# Interface determinants of a minibinder against a DUF1330 domain-containing protein

The target is a DUF1330 domain-containing protein from Parvularcula, and the binder is a minibinder of 85 residues.

Target sequence: MTGFIDPDREAFRQFAKMEIEGPVHMLNLIKLRASAAYADGRKAKGAEAYAAYGEASAPFFQKNGGKIVWRGTPRFPLIGPSDETWDLGFVAGYPSKDHFLAMVKDEGYQAIVFHRQAAVETSRLHCFEAAKGAGVFG

Starting design: MRVSREDLERAFRRFAVERQRAARRGGAAALEVVRAYLRSIEVLYRRGLIDEDQLYDSPLPYGALESTSTLSDEEALAYFRGLLR

Predicted starting complex, target first:
Amino acid sequence: MTGFIDPDREAFRQFAKMEIEGPVHMLNLIKLRASAAYADGRKAKGAEAYAAYGEASAPFFQKNGGKIVWRGTPRFPLIGPSDETWDLGFVAGYPSKDHFLAMVKDEGYQAIVFHRQAAVETSRLHCFEAAKGAGVFG
Amino acid sequence: MRVSREDLERAFRRFAVERQRAARRGGAAALEVVRAYLRSIEVLYRRGLIDEDQLYDSPLPYGALESTSTLSDEEALAYFRGLLR
């Protein structure tokens, strides 16, 4: 699996225009590179680069009301393509879509987002709006 | 003069190195590099040197980013041309 590090430009444009009511939950699945791909030739493991991203991005995440709703360690693709494996899984919650957009558009965030680009081999980012739970499937 | 897609890609690659090198010196240095780059792209678009499709193909902006740079248009264009070297 390759690609899917940054959003497709047209998809992001469509997302920015969408009307979504209330809080959003951003589902992340991330596969890390073994060796980070820094443009300046810096040597690091992918996991180290992602940790740097997590640390550097935290002020912007928190400033925009971000919270980790759920986090787990992926272990096995029980249903799905057998070669689709992940290293990190989590859901980041924001008070609204606009709070998420404010974070990613922030010049300060843009100054450190390269750590994520260097760390990630491939990823999925899916936006959900919160739904009421009923304690059952569906 | 119009700016080609290849020029934009070259400029981005140089910017990416500059941003990462600046980040080694500190967050403020990296922020100034981002500000200058975003200003340069904004000026290119506003001056008609790139069109809307080329603006979309820029790998940096996630949506409509505005720069807080204080560079003049001439300074921003000079910065961009420097990225092509």

All structures here are computed models, and every effect on binding is an estimate derived from them that no experiment has yet tested.

## The loop after helix 3 and the middle of helix 2

The first mutant carries P61R, a Y-free stretch of loop being given a long, positively charged side chain: P to R at position 61. In the starting design, P61 sits in the loop after helix 3 and has no lasting contact with the target. The mutation is predicted to have no effect on binding, and the starting design remains the best design so far. In the model, R61 lies against the target's R9, while the backbone hydrogen bond from the binder's S58 to that same R9 disappears. Both arginines are positively charged, so the new contact is probably not a favorable one, which may be why it brings no gain.

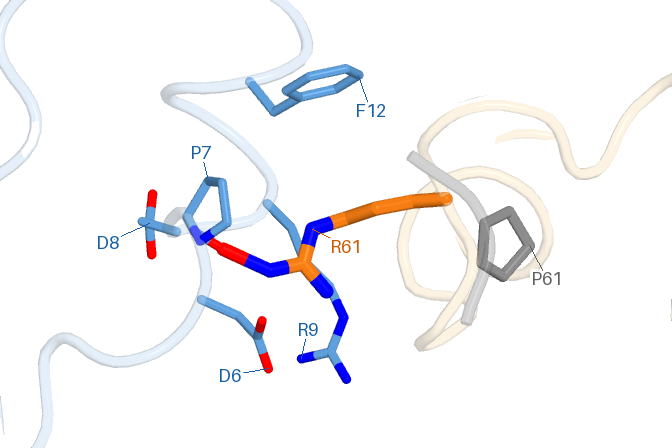
Close-up of P61R near the target's D6, P7, D8, R9 and F12, with the old side chain in gray, the new one in orange and the target's residues in blue. Each close-up shows one of several predicted models, with close polar atoms joined by dashes; the text counts only contacts that most of the models share.

The second mutant changes V to A at position 34. V34 lies in the middle of helix 2, where its side chain rests against the target's E107, Q110 and A111. The entry for V34A lists its predicted effect on binding as strongly unfavorable, and the starting design is kept. The modelling no longer places this mutant on the target with any confidence, so its individual contacts cannot be read. Alanine keeps the nonpolar character of valine but has less bulk, and the likely reason for the large loss is that the smaller side chain fills too little of the space against the target's helix.

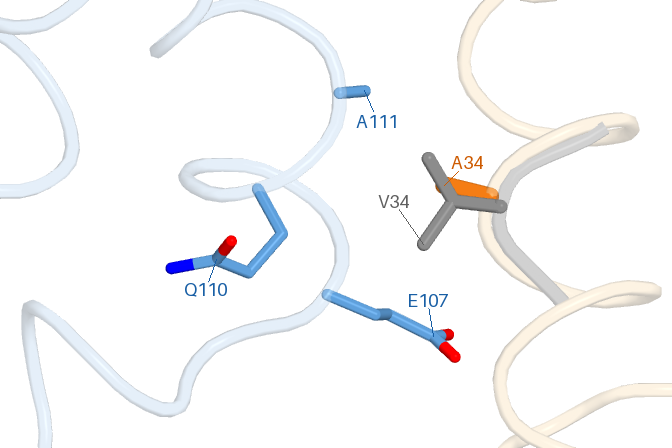
Close-up of V34A near the target's E107, Q110 and A111.

## Helix 3 and the loop facing E107

The next mutant replaces E with N at position 52. E52 belongs to helix 3 and only grazes the target's R13. The computed call on binding for E52N is no difference, and the best design so far is unchanged. N52 has no lasting contact with the target, although the backbone of the binder's L60 gains a hydrogen bond to the target's R9. A glutamate near an arginine could in principle form an attractive pair, but here the original contact is so slight that removing the charge probably costs little.

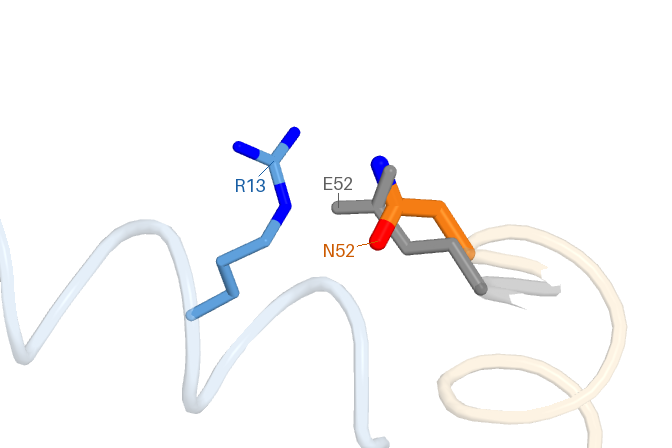
Close-up of E52N near the target's R13.

At position 67, in a loop further along the chain, S is changed to N. S67 makes marginal contact with the target's E107. In silico, S67N should not alter affinity for the target, and the starting design still stands as the best. N67 meets E107 just as lightly as the serine does. Both side chains are polar and uncharged, so the mutation changes size more than character, and the model shows no new interaction that would shift the balance.

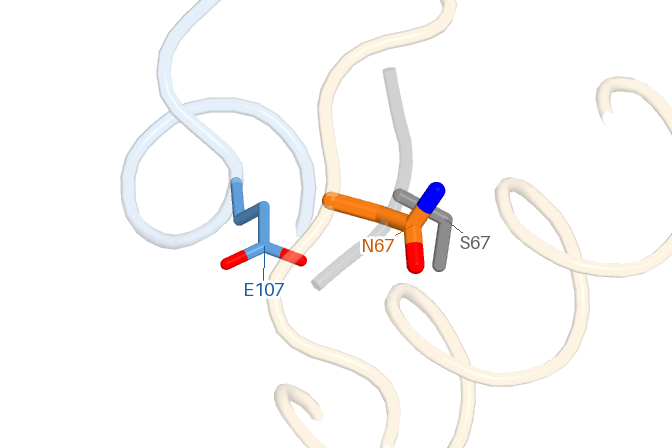
Close-up of S67N near the target's E107.

## Helix 2, from its start to position 38

The following mutant changes G to F at position 27. G27 is at the start of helix 2 and, having no side chain beyond a hydrogen, makes no steady contact with the target. The predicted outcome of G27F is a more stable complex with the target, a plain improvement, and this mutant becomes the best design so far. F27 now lies against the target's F60, G108, A111 and I112. This patch is largely nonpolar, and the gain probably comes from covering it with a large aromatic side chain where the glycine leaves it bare.

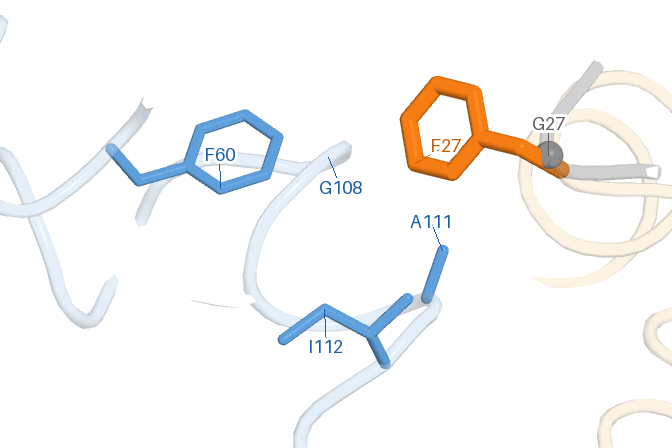
Close-up of G27F near the target's F60, G108, A111 and I112.

With F27 in place, the next mutation is L to N at position 38, further along helix 2. L38 rests against the target's E107, a nonpolar side chain set beside a charged one. L38N is predicted to improve binding, again plainly, and the design with both F27 and N38 becomes the best so far. N38 forms hydrogen bonds with the target's E107 and Q110. The change has a price: the salt bridge between the binder's R35 and E107 is lost, as is the contact of the binder's T68 side chain against E107. The likely reason for the net gain is that a polar side chain suits these two polar neighbors better than leucine does.

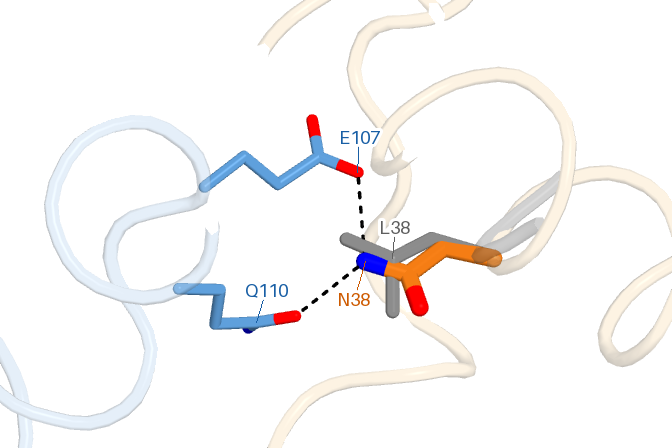
Close-up of L38N near the target's E107 and Q110.

## Helix 1 and the facing side of helix 2

The next mutant changes A to V at position 23. A23 is on helix 1 and fits against the target's F114. The entry for A23V lists its predicted effect on binding as unfavorable, so the best design so far keeps its alanine. V23 still meets F114, but the binder's F27 loses its contact with the target's A111. Valine is bulkier than alanine, and the extra volume may disturb the neighboring fit more than it adds at F114.

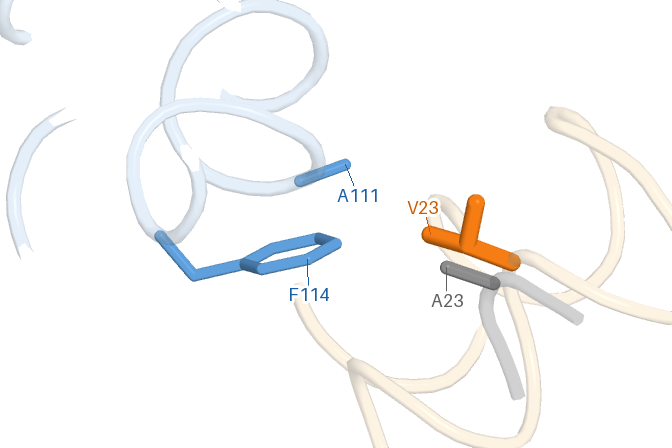
Close-up of A23V near the target's A111 and F114.

One position along helix 1, R is changed to K at position 24. R24 forms a salt bridge with the target's D40 and also sits close to the target's R42, which has the same charge. The computed call for R24K is no difference in binding, and R24 is retained. K24 keeps the salt bridge with D40 and lies against R42, while the binder's D57 gains a salt bridge with the target's R9. Lysine carries the same positive charge as arginine, which probably explains why the exchange is tolerated.

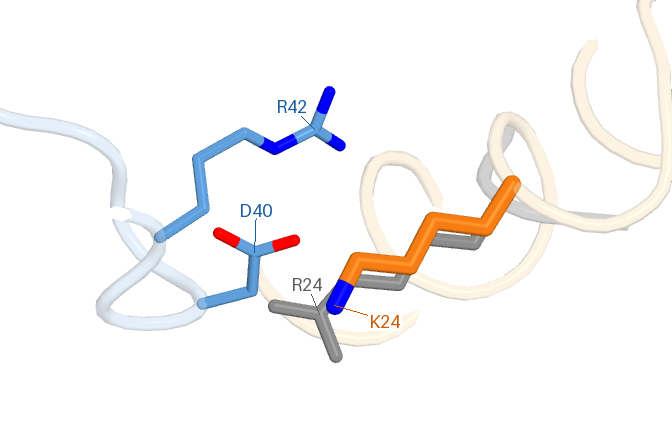
Close-up of R24K near the target's D40 and R42.

On helix 2, the next mutant changes A to L at position 30. A30 touches the target's A111 only lightly. In silico, A30L should lower affinity for the target by a large margin, and the alanine stays. This happens even though the model shows more contacts: L30 rests against A111 and F114, the binder's Y56 reaches the target's R9, and the binder's D57 forms a salt bridge with R9. Against these gains, F27 loses its contact with A111. Leucine is much larger than alanine and may crowd this tightly shared surface, but the contacts alone do not account for so large a loss.

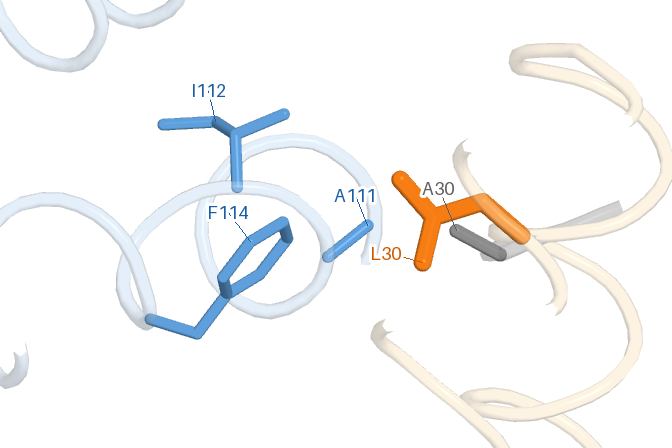
Close-up of A30L near the target's A111, I112 and F114.

## The loop from L60 to Y62 and the neighboring helix 3

Attention returns to the loop after helix 3 with a mutant that changes L to W at position 60. L60 has no steady contact with the target. The predicted outcome of L60W is a complex of unchanged stability, and the best design so far is not replaced. W60 does reach the target, resting against P7, V104 and V113. These are nonpolar residues that should accept an aromatic side chain, and the contacts do not show why the added surface brings no benefit.

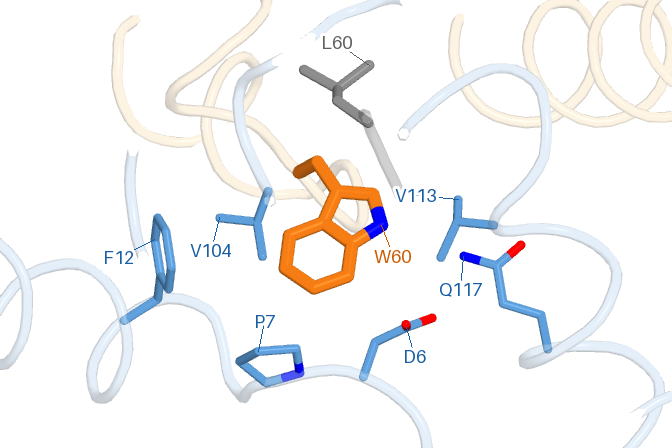
Close-up of L60W near the target's D6, P7, F12, V104, V113 and Q117, with the old binder laid onto the new pose.

Two positions further on, Y is changed to F at position 62. In the best design so far, Y62 lies against the target's F12. Y62F is predicted to have no effect on binding, and the tyrosine is kept. F62 still meets F12 and also touches the target's A16 and K105. The two side chains differ only by a hydroxyl group, so the result suggests that this group contributes little here and that the aromatic ring makes the contact that counts.

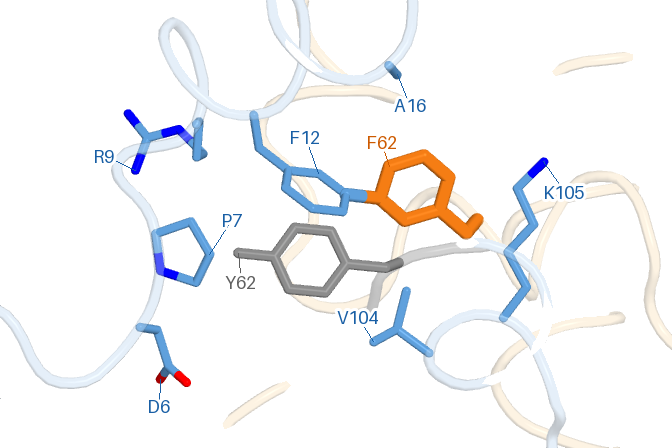
Close-up of Y62F near the target's D6, P7, R9, F12, A16, V104 and K105.

Position 61 is then tested with the opposite charge to the earlier arginine, in a mutant that changes P to D. P61 now grazes the target's Q110. The entry for P61D lists its predicted effect on binding as null, and the proline remains. D61 has no steady contact with the target, and the binder's R5 comes close to the target's R9, a pairing of like charges. Since neither a positive nor a negative side chain at this position changes the prediction, position 61 appears to have little influence on the interface.

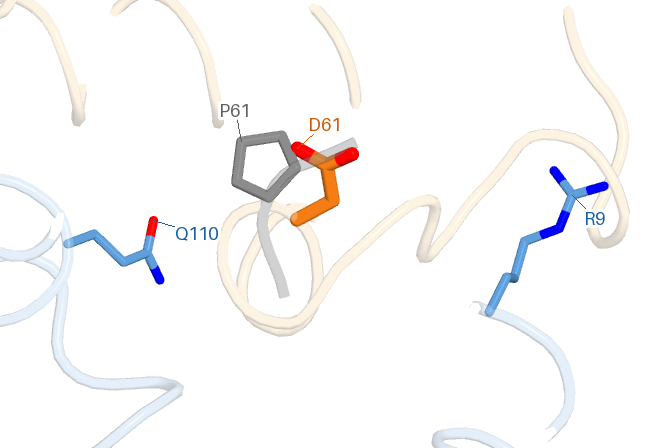
Close-up of P61D near the target's R9 and Q110.

Helix 3 is probed again by changing E to S at position 52. As before, E52 makes only slight contact with the target's R13. The computed call for E52S is no difference in binding, and the best design so far stands. S52 makes no steady contact with the target. Like asparagine before it, serine removes the negative charge without a predicted penalty, which supports the inference that E52 and R13 are not an important pair.

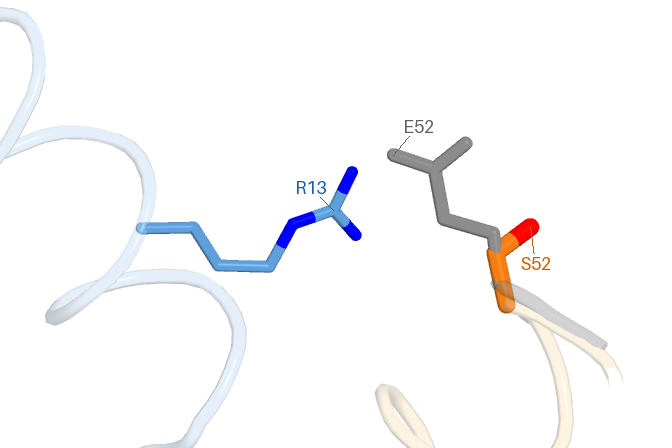
Close-up of E52S near the target's R13.

Position 62 is revisited with a change from Y to H. Y62 again starts from its contact with the target's F12. In silico, Y62H should not alter affinity for the target, and Y62 is retained. H62 rests against F12 and the target's V104, while the hydrogen bond between the binder's S67 and the target's E107 is lost. Histidine is smaller and more polar than tyrosine but is still aromatic, and this shared feature may be enough to preserve the contact with F12.

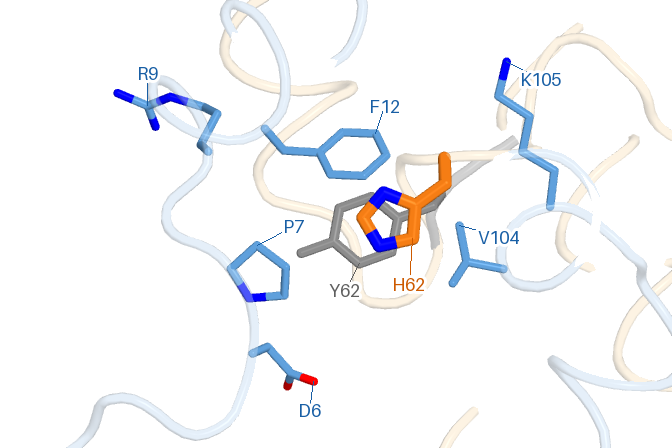
Close-up of Y62H near the target's D6, P7, R9, F12, V104 and K105.

## The polar side of helix 1

The next mutant changes Q to K at position 20, in the middle of helix 1. Q20 is among the most connected residues of the binder. Its side chain rests against the target's Y38, A39, D40 and F114 and forms hydrogen bonds to the backbone of A39 and D40, while its own backbone forms a hydrogen bond to the target's R42. The predicted outcome of Q20K is a strongly destabilized complex with the target, and the glutamine stays. K20 still meets Y38, D40 and F114, and it forms a salt bridge with D40, but it also brings its positive charge close to R42. The hydrogen bonds of Q20 are gone. Elsewhere, the binder's R19 gains a hydrogen bond to the target's Q117, and S67 loses the one to E107. The likely reason for the loss is that one new salt bridge does not make up for the hydrogen bonds given up.

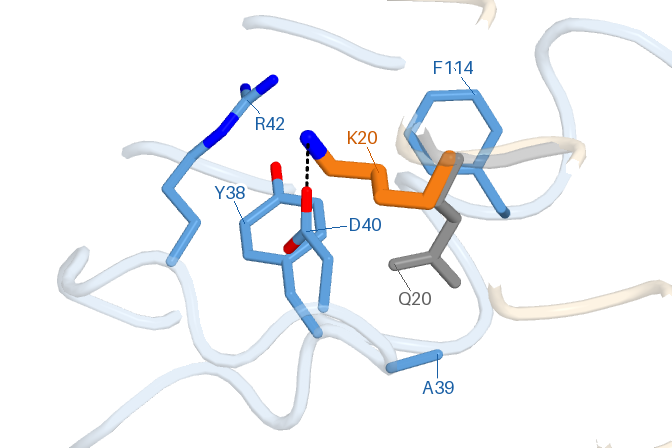
Close-up of Q20K near the target's Y38, A39, D40, R42 and F114.

Near the beginning of this contact surface, A is changed to T at position 16. A16 makes only passing contact with the target's A39. A16T is predicted to have no effect on binding, and the best design so far is unchanged. T16 touches A39 as lightly as the alanine does. The added size and polarity meet nothing new on the target, which fits the neutral result.

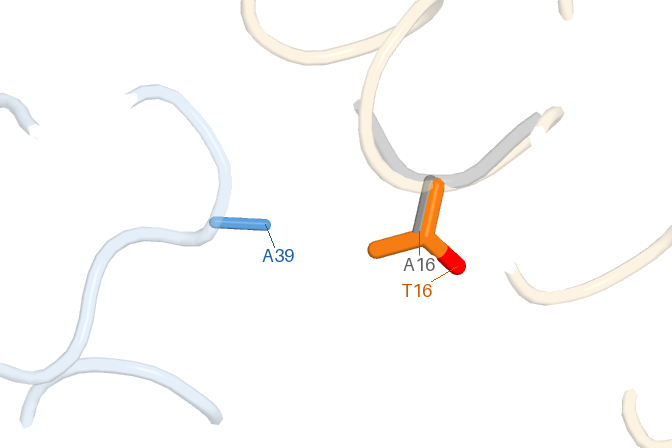
Close-up of A16T near the target's A39.

Position 24 is tested once more, now with a change from R to M. R24 has its salt bridge with the target's D40 and its like-charged neighbor R42. The entry for R24M lists its predicted effect on binding as unfavorable, and the arginine is kept. M24 barely reaches R42, and the salt bridge is gone. Methionine is uncharged and cannot pair with D40. Because lysine is tolerated here and methionine is not, the positive charge is probably what matters at this position.

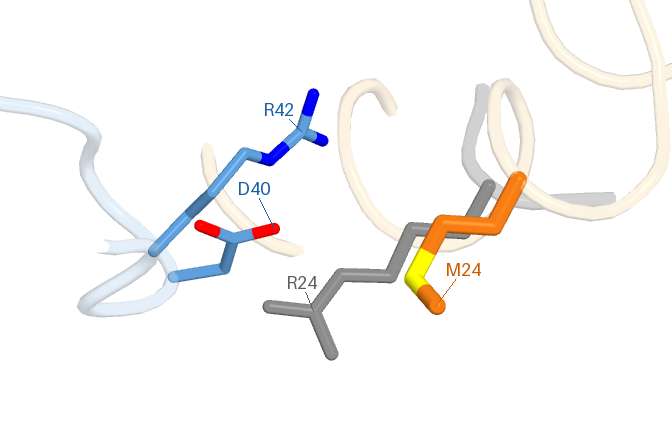
Close-up of R24M near the target's D40 and R42.

## Position 38 and the loop at position 60

The asparagine introduced at position 38 is next changed to Q. N38 forms hydrogen bonds with the target's E107 and Q110. The computed call for N38Q is worse binding, and N38 remains. Q38 has only marginal contact with E107 and Q110, although the binder's R35 recovers its salt bridge with E107. Glutamine has the same amide group as asparagine on a longer side chain, so length as well as polarity appears to matter here.

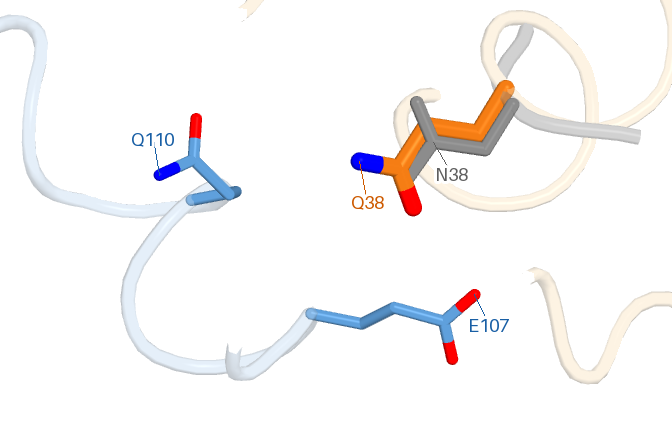
Close-up of N38Q near the target's E107 and Q110.

At position 60, L is now changed to A. L60 has no steady contact with the target. In silico, L60A should not alter affinity for the target, and the leucine stays. A60 makes no steady contact either. With a small alanine and a large tryptophan both predicted to be neutral, side-chain size at this position seems to have little influence on binding.

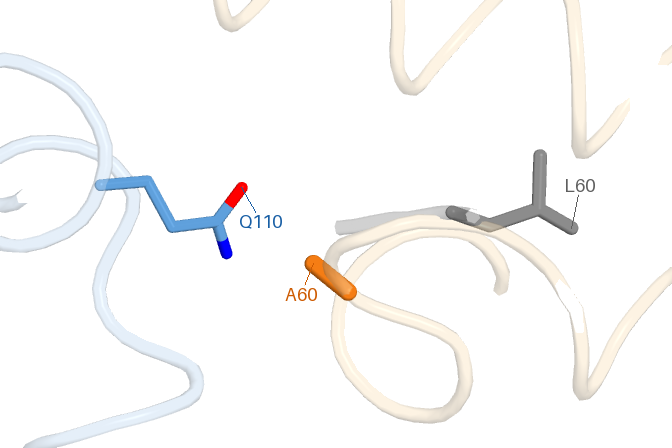
Close-up of L60A near the target's Q110, with the old binder laid onto the new pose.

The overall best design is therefore the one that carries G27F and L38N together. It is predicted to bind far better than the starting design, and its modelled interface is confident.

Final design: MRVSREDLERAFRRFAVERQRAARRGFAAALEVVRAYNRSIEVLYRRGLIDEDQLYDSPLPYGALESTSTLSDEEALAYFRGLLR

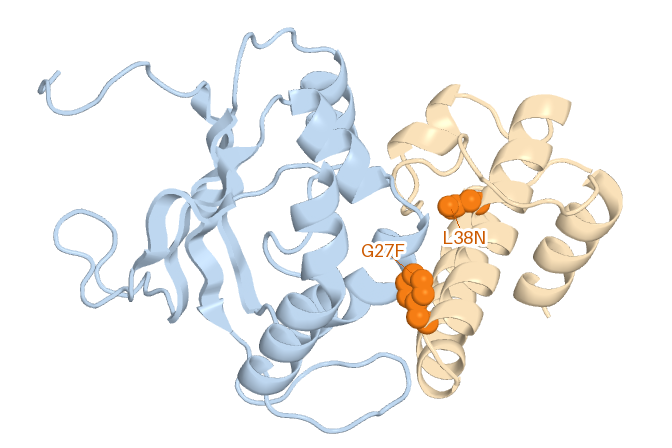
The whole final complex, with the target in pale blue, the binder in pale orange and the side chains that differ from the start shown as orange spheres.

## What this target wants from a binder

The predictions favor a binder that lays two helices across the target and matches each to its surroundings. On helix 1, they favor Q at position 20, which holds the target's loop at A39 and D40 through hydrogen bonds, and a positively charged side chain at position 24, where R and K are equivalent and M is worse. Position 23 favors a small side chain beside the target's F114.

On helix 2, the predictions favor a large aromatic side chain at position 27, over the nonpolar patch formed by F60, G108, A111 and I112. Position 34 needs more nonpolar bulk than alanine provides, whereas position 30 favors alanine over leucine. Both A23V and A30L are modelled only with F27 already present, so these size limits may depend on it. At position 38, next to E107 and Q110, asparagine is preferred to both leucine and glutamine: polarity helps, but only at a suitable length.

The loop after helix 3 is more forgiving. Y, F and H are all predicted to serve at position 62, which suggests an aromatic side chain against the target's F12, though no nonaromatic residue is tested there. Positions 16, 52, 60 and 61 tolerate every change tried, and so does position 67 in its single test, made before F27 and N38 are introduced. These positions are poor places to look for large gains. V17, R19, L31 and T68 also contact the target in the final model, but none of them is varied, so their importance remains open.

What the predictions advise against is adding bulk where the helices already sit close to the target, removing the charge that pairs with D40, or giving up the hydrogen bonds of Q20 for a single salt bridge. They also caution against counting contacts: A30L and L60W both gain some, and neither is predicted to improve binding.